Side-chain swaps in a minibinder against ribonuclease H

Target, ribonuclease H from a Deltaproteobacteria bacterium (possibly a single domain): MKPMDEERGEDVITVYTDGASSGNPGPAGLGVVLLYRAHRKEISRALGVATNNVAELTAVKVALETIRNRKLPVRIHTDSTYVIGVLGGGWKAKENLDLIAEIRSLIADFASVEFVKVPAHAGVTENERADELARLGAAQSAA

Starting binder, 88 residues: SVVDPLIFIYALVLEAMRGRSEEEVAREAARDMREELGEEFTDRELRRFNRVFRRIYRESAGRDLREVKRELRRALRREYRRILRERQ

Folding the sequences together gives this model.
């Protein structure tokens, strides 16, 4: 994500999501960073035992559920090709079908949802924060 | 068929990380492939796809992205077919 786009007055909700699991499945958590103009919201949540992909999908679900103004475009940044493939890329899912259908139904309520791939180790500050929040949630699941 | 997710992963990484070093991009692609398709392919087969990807990426600088993605798709599909023949 480029901070200059926000300074240019682009009216977009910028989201970073991450899921973590210490096992597959294992103690899991999610992290979300929501940015809009000068506003910032962070979410960390324990998920109990889940696969990494369930954690990644649930992070997106929680982000979308949190957004009230669904007329604004939303740009969701994730390092998960699975999330992008099944939610945005026409990828035919074999698992997690109910959760994916639920998220697709949520997406349909929005004027615009775009997924952006970020590399896992590229030093993107907000993606690293989402990862930290997810790992905190997973640690709570382990406790 | 796993050929569509395979092509999708590599094309997505190429587009998202264009301009970064070959090693950085190949590492991300290998991570994503192992995570999503690691149960579908052996480590040797995954390395073969990654080798095809590295060659295309290396030659892609300054080229039209849609053209590069089409070339990548064809090369990966060809390699997938070779692997399937070898498994028989």
């Amino acid at each position: 994500m480029k901070p200059m786009d926000e300074e240019r007055g682009e009216d977009v909700i910028t989201v970073y999501t991450d899921g973590a699991s210490s096992g597959n499945p294992g103690p899991a958590g999610l992290g979300v960073v929501l940015l809009y103009r000068a506003h910032r919201k962070e979410i960390s949540r324990a998920l109990g035992v889940a696969t990494n992909n369930v954690a990644e999908l649930t992070a997106v679900k929680v982000a979308l559920e949190t957004i009230r103004n669904r007329k604004l475009p939303v740009r969701i940044h994730t390092d998960s090709t699975y999330v992008i493939g099944v939610l945005g890329g026409g990828w035919k899912a074999k698992e997690n079908l109910d959760l994916i259908a639920e998220i697709r139904s949520l997406i349909a309520d929005f004027a615009s949802v775009e997924f952006v791939k970020v590399p896992a180790h590229a030093g993107v500050t907000e993606n690293e924060r989402a990862d930290e929040l997810a790992r905190l949630g997973a640690a709570q699941s382990a406790a | 068929s796993v050929v569509d997710p395979l092509i999708f992963i590599y094309a997505l990484v190429l587009e998202a990380m264009r301009g970064r070093s070959e090693e950085e991009v190949a590492r991300e692609a290998a991570r994503d492939m192992r995570e999503e398709l690691g149960e579908e392919f052996t480590d040797r087969e995954l390395r073969r796809f990654n080798r095809v990807f590295r060659r295309i990426y290396r030659e892609s600088a300054g080229r039209d992205l849609r053209e590069v993605k089409r070339e990548l798709r064809r090369a990966l599909r060809r390699e997938y077919r070779r692997i399937l023949r070898e498994r028989q």

The site has a largely nonpolar patch, formed by target Ile84, Gly85, Gly89 and Trp91, next to Thr81 and Tyr82. A more polar part holds target Asp79 and Lys117, with the loop residues Pro119 and Ala120. The binder meets this surface with its first two helices. Nothing here is measured: every structure and outcome is a prediction.

Each candidate is built on and compared with the reference, the best design so far, which begins as the starting binder. All swaps are in the binder, and every residue named with a number of 79 or higher is the target's.

1. F8M and L12M alter helix 1, where Phe8 lies against target Ile84, Gly85, Gly89 and Trp91, and Leu12 against Thr81, Ile84 and Lys117. Once these swaps are made, the predicted interaction with the target is undermined. Met8 keeps only Gly89 and Trp91, and Met12 loses Lys117. Flexible methionines probably cover this patch less well than the ring and branched chain they replace.

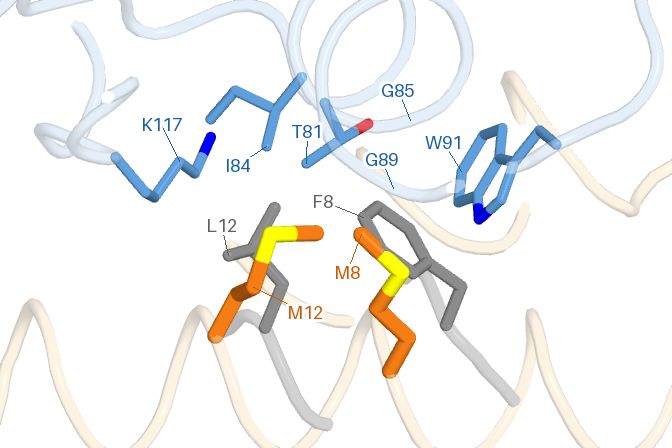
F8M and L12M, old side chains in gray and new in orange, with target Thr81, Ile84, Gly85, Gly89, Trp91 and Lys117 in blue. Here and below, any dashes link polar atoms that lie close in one sampled model; the discussion ignores those that don't recur across predictions.

2. E28W replaces a helix 2 glutamate that touches target Pro119, forms a salt bridge with Lys117 and hydrogen-bonds to the Ala120 backbone. Predicted affinity following the swap decreases relative to the reference. Trp28 rests on Pro119 and Ala120 without the polar bonds. Binder Leu12 and Asp32 stop packing against Thr81, though Asp32 gains a hydrogen bond to it. Added bulk apparently does not make up for the lost carboxylate.

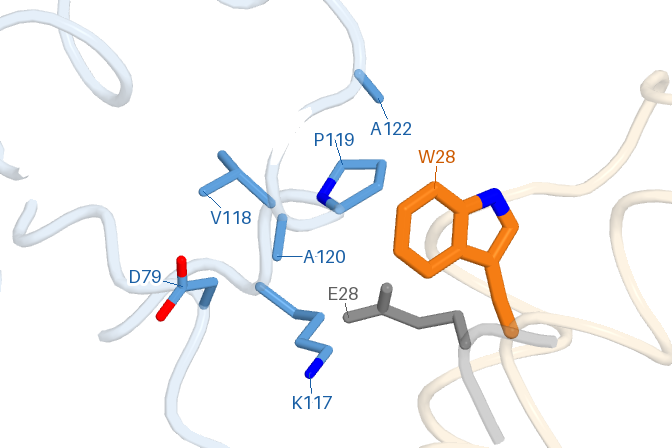
E28W with target Asp79, Lys117, Pro119 and Ala120.

3. F8Y and I9E change Phe8, on the nonpolar patch, and its neighbor Ile9, which touches target Trp91. Under these swaps, computed affinity moves sharply downward. No reliable bound arrangement emerges. A hydroxyl and a charge may be costly to bury here, but their effects cannot be separated.

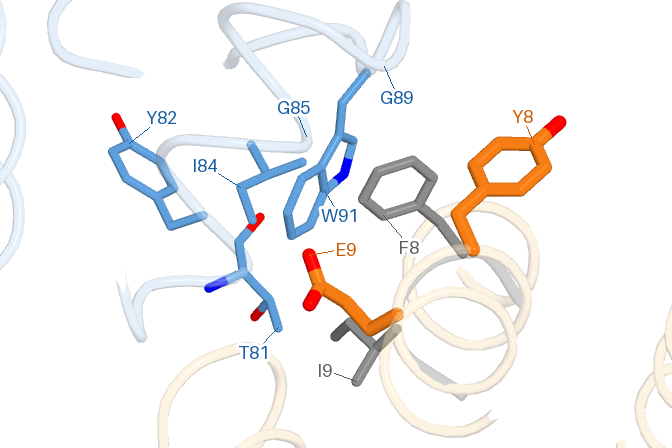
F8Y and I9E laid onto the reference pose, near target Ile84, Gly85, Gly89 and Trp91.

4. F8Q and V13E replace the same ring and a helix 1 valine that only grazes target Lys117. The variant shows poorer predicted binding. Gln8 hydrogen-bonds to Trp91 and the Gly89 backbone, and Glu13 forms a salt bridge with Lys117. However, position 8 leaves Ile84 and Gly85, binder Leu12 leaves Thr81 and Lys117, and Glu28 no longer packs against Lys117. The new polar bonds seem worth less than the lost packing.

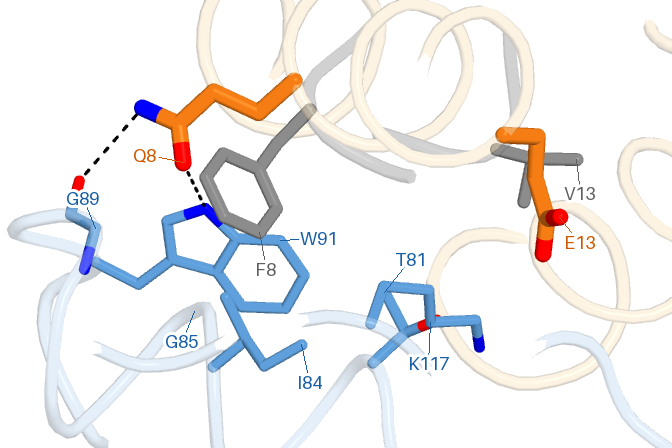
F8Q and V13E with target Ile84, Gly85, Gly89, Trp91 and Lys117.

5. L12M and A16L change Leu12, which meets target Thr81, Ile84 and Lys117, and Ala16, which touches Lys117 one helical turn later. When introduced into this binder, the pair severely impairs modelled binding. The binder cannot be placed with confidence. Leucine may be too large for the space beside Lys117, although A16L is not tested alone.

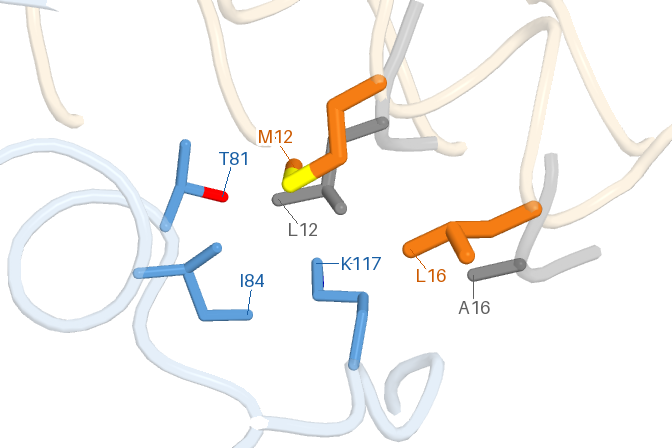
L12M and A16L with target Thr81, Ile84 and Lys117.

6. V13A shortens the valine that makes only glancing contact with target Lys117. Should it be adopted, the target is expected to be held far more weakly. The model finds no dependable complex, which so marginal a contact does not explain. A side chain larger than alanine may help support the binder's own helices.

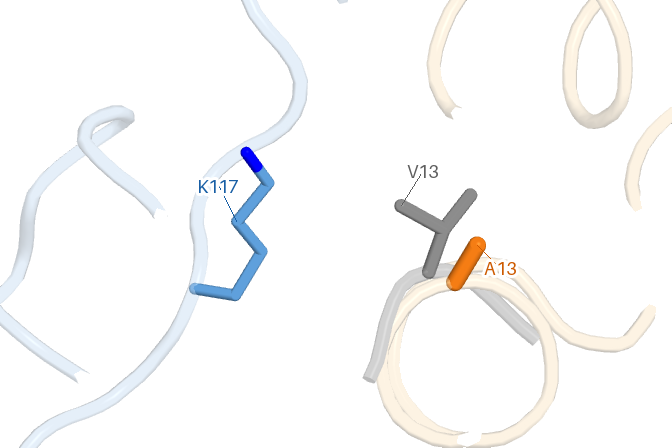
V13A beside target Lys117.

7. E28P replaces the glutamate that engages target Lys117, Pro119 and the Ala120 backbone. Once it is made, the predicted interaction is badly undermined. The binding geometry becomes uncertain. Proline removes the carboxylate, as tryptophan does, and probably also distorts helix 2, since it lacks a backbone amide hydrogen.

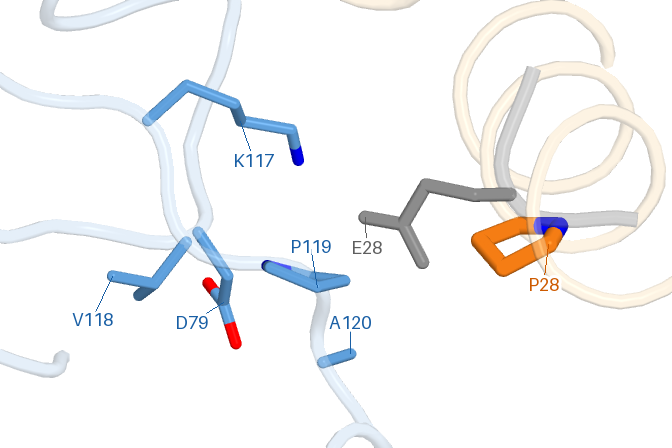
E28P laid onto the reference pose, near target Lys117, Pro119 and Ala120.

8. L12Y puts an aromatic ring where Leu12 sits among target Thr81, Ile84 and Lys117. Computed affinity following this swap decreases against the reference. Tyr12 keeps Ile84 and Lys117 but loses Thr81. Binder Phe8 shifts from Gly89 to Thr81 and Gly90, and Asp32 trades packing for a hydrogen bond at Thr81. The rearrangement suggests that tyrosine fits this space poorly.

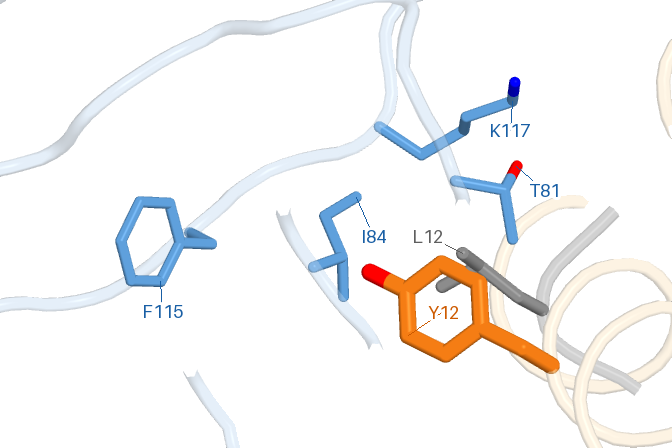
L12Y with target Thr81, Ile84, Phe115 and Lys117.

9. P5I and E40A change Pro5, which touches target Trp91 from helix 1, and Glu40, a helix 2 residue with no lasting target contact. Under these swaps, predicted affinity moves upward, and this candidate becomes the reference. Ile5 still lies against Trp91, while Ala40 makes no steady contact. Isoleucine may cover the indole better, or either swap may stabilize its helix; neither is isolated.

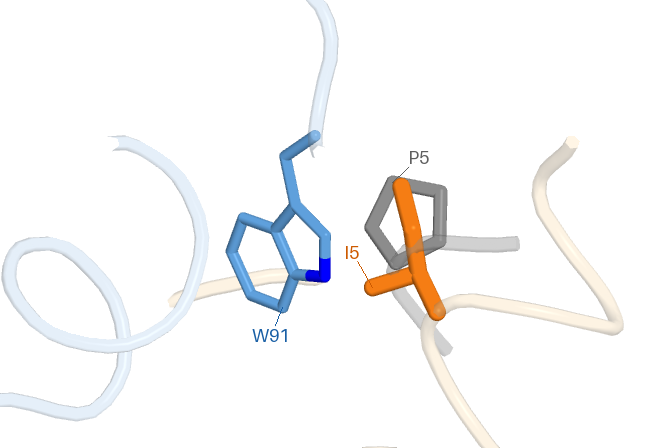
P5I beside target Trp91.

10. L12M now comes alone, replacing the leucine that contacts target Thr81, Ile84 and Lys117. The variant shows poorer modelled binding than the new reference. Met12 reaches the same residues, so the contacts do not explain the loss. Leucine's compact, branched shape may simply fit better.

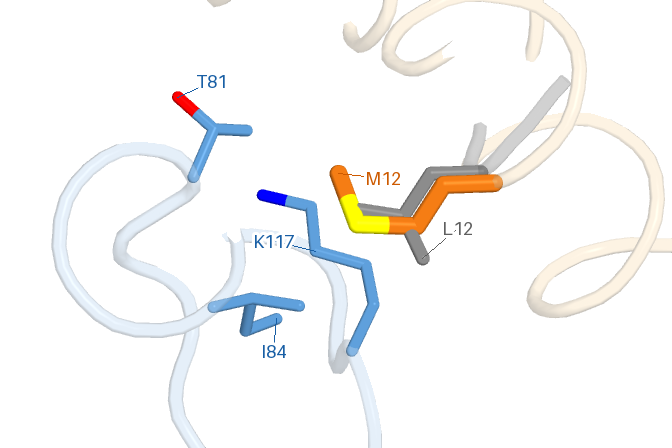
L12M with target Thr81, Ile84 and Lys117.

11. E28R and E36N alter helix 2, where Glu28 bonds to target Lys117 and Ala120, and Glu36 leans on Tyr82 and Trp91. When introduced together, they greatly impair predicted binding. No convincing placement of the binder remains. Arg28 plausibly repels Lys117, in keeping with the other losses of this carboxylate, though Asn36 may contribute.

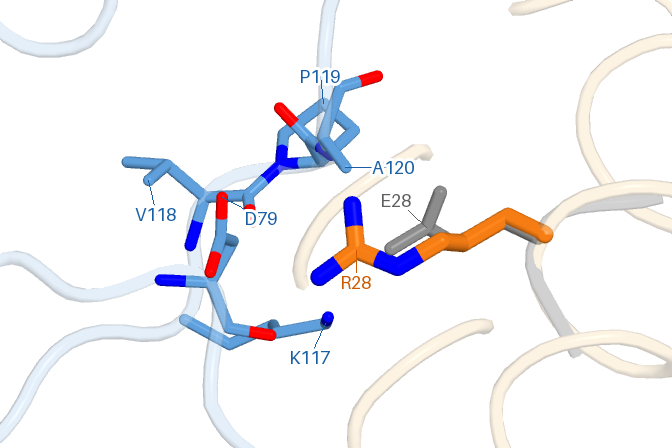
E28R laid onto the reference pose, near target Asp79, Lys117, Pro119 and Ala120.

12. F8L and E36F replace the ring spanning target Ile84, Gly85, Gly89 and Trp91, and the glutamate beside Tyr82 and Trp91. Should both be adopted, the target is predicted to be held much more weakly. Leu8 retains only Trp91, while Phe36 touches Thr81, Tyr82 and Trp91. Binder Asp32 gains a hydrogen bond to Thr81, and Glu28 loses its bond to Ala120. A ring at position 36 apparently cannot stand in for one at position 8.

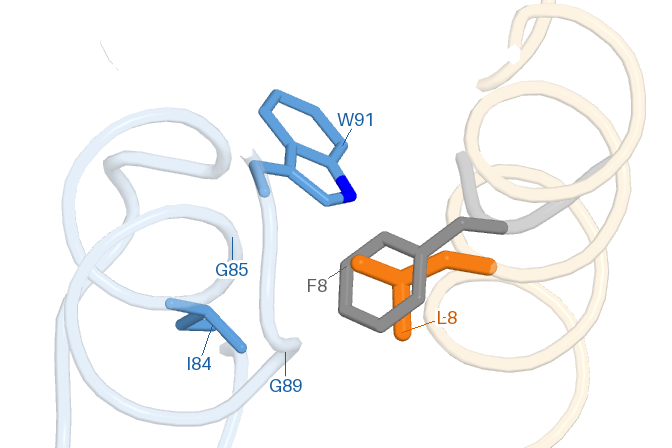
F8L with target Ile84, Gly85, Gly89 and Trp91.

13. E36G removes the side chain resting against target Tyr82 and Trp91. Once this swap is made, the modelled interaction is weakened. Gly36 has no persistent contact with the target. Lost packing is a likely cause, and glycine may also loosen the helix.

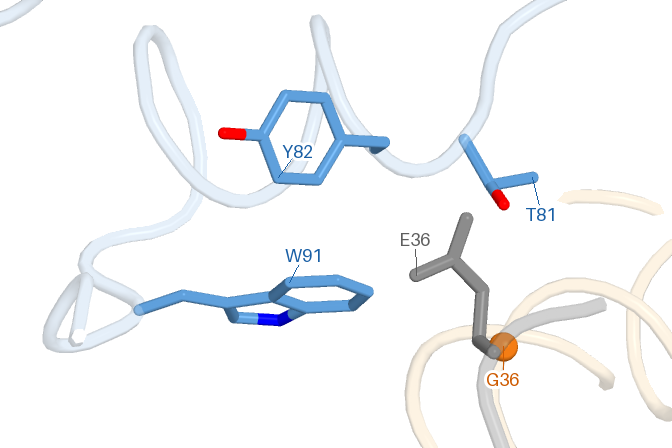
E36G with target Thr81, Tyr82 and Trp91.

14. E36D shortens that same side chain beside target Tyr82 and Trp91 by one methylene, keeping its charge. Predicted affinity following the swap increases, and this candidate becomes the reference. Asp36 gives up Tyr82, keeps Trp91 and gains a hydrogen bond to Thr81. The shorter chain probably positions its carboxylate well for the threonine hydroxyl.

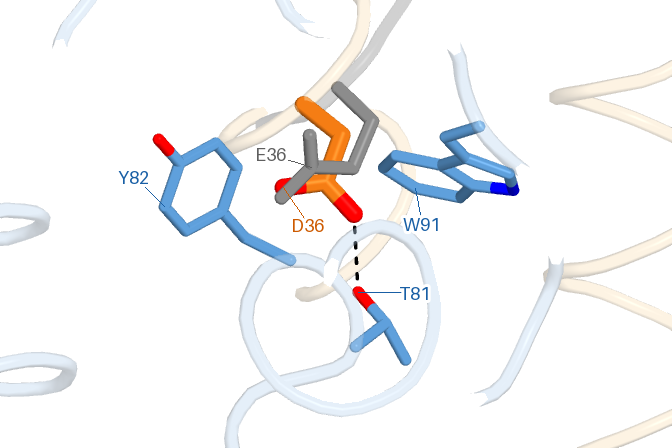
E36D with target Thr81, Tyr82 and Trp91.

15. I5E and E24Q change Ile5, on target Trp91, and Glu24, which just brushes Ala122 from helix 2. Under this pair, computed affinity moves downward. Glu5 still touches Trp91, Gln24 has no stable contact, and binder Asp36 gains packing against Tyr82 and a hydrogen bond to its backbone. A charge at position 5 may suit the indole less than a hydrocarbon does, but E24Q could share the cost.

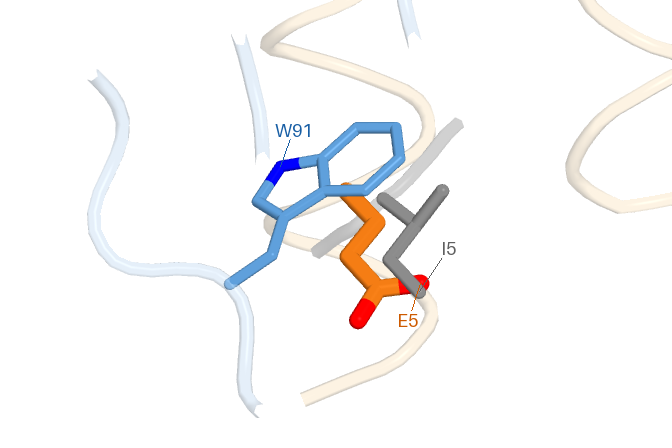
I5E beside target Trp91.

16. E24V and D32W replace Glu24, at the fringe near target Ala122, and Asp32, which touches Thr81 and forms a salt bridge with Lys117. The variant shows far poorer predicted binding. Its position on the target is unresolved. Trp32 cannot form the salt bridge and probably crowds the interface, though Val24 may also matter.

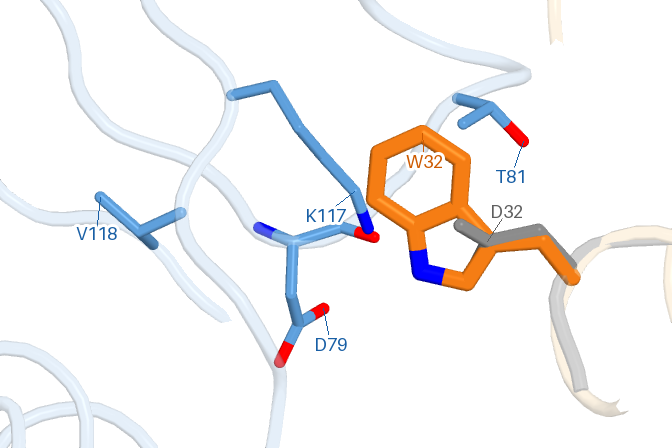
D32W laid onto the reference pose, near target Asp79, Thr81, Lys117 and Val118.

The best design is candidate 14, carrying P5I, E36D and E40A. It is predicted to bind far better than the starting binder. Its interface is confidently modelled and also includes a hydrogen bond from binder loop residue Arg20 to the backbone of target Ala122.

Final binder: SVVDILIFIYALVLEAMRGRSEEEVAREAARDMREDLGEAFTDRELRRFNRVFRRIYRESAGRDLREVKRELRRALRREYRRILRERQ

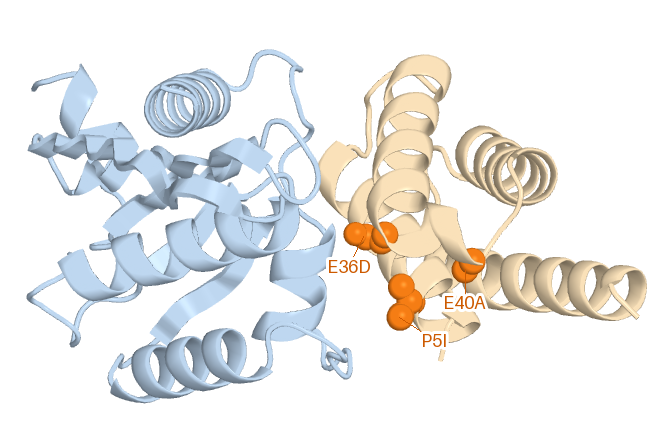
The final complex, with the target in pale blue, the binder in pale orange and side chains that differ from the start as orange spheres.

On helix 1, the predictions favor closely fitted nonpolar side chains: Phe8 across the patch from target Ile84 to Trp91, Ile5 and Ile9 against Trp91, and Leu12 among Thr81, Ile84 and Lys117. They also favor keeping Ala16 small and retaining Val13 despite its slight contact. The evidence at positions 5, 8, 9 and 16 comes only from paired swaps.

On helix 2, they favor well-placed carboxylates: Glu28 and Asp32 paired with target Lys117, and the short Asp36 bonded to Thr81. Binder Arg31, opposite Asp79, and Met17, against Pro119, also belong to the modelled interface but are untested. The predictions argue against polar groups on the nonpolar patch, replacing the acids near Lys117, longer or bulkier residues at position 12, and proline or glycine at the contact positions tried in helix 2.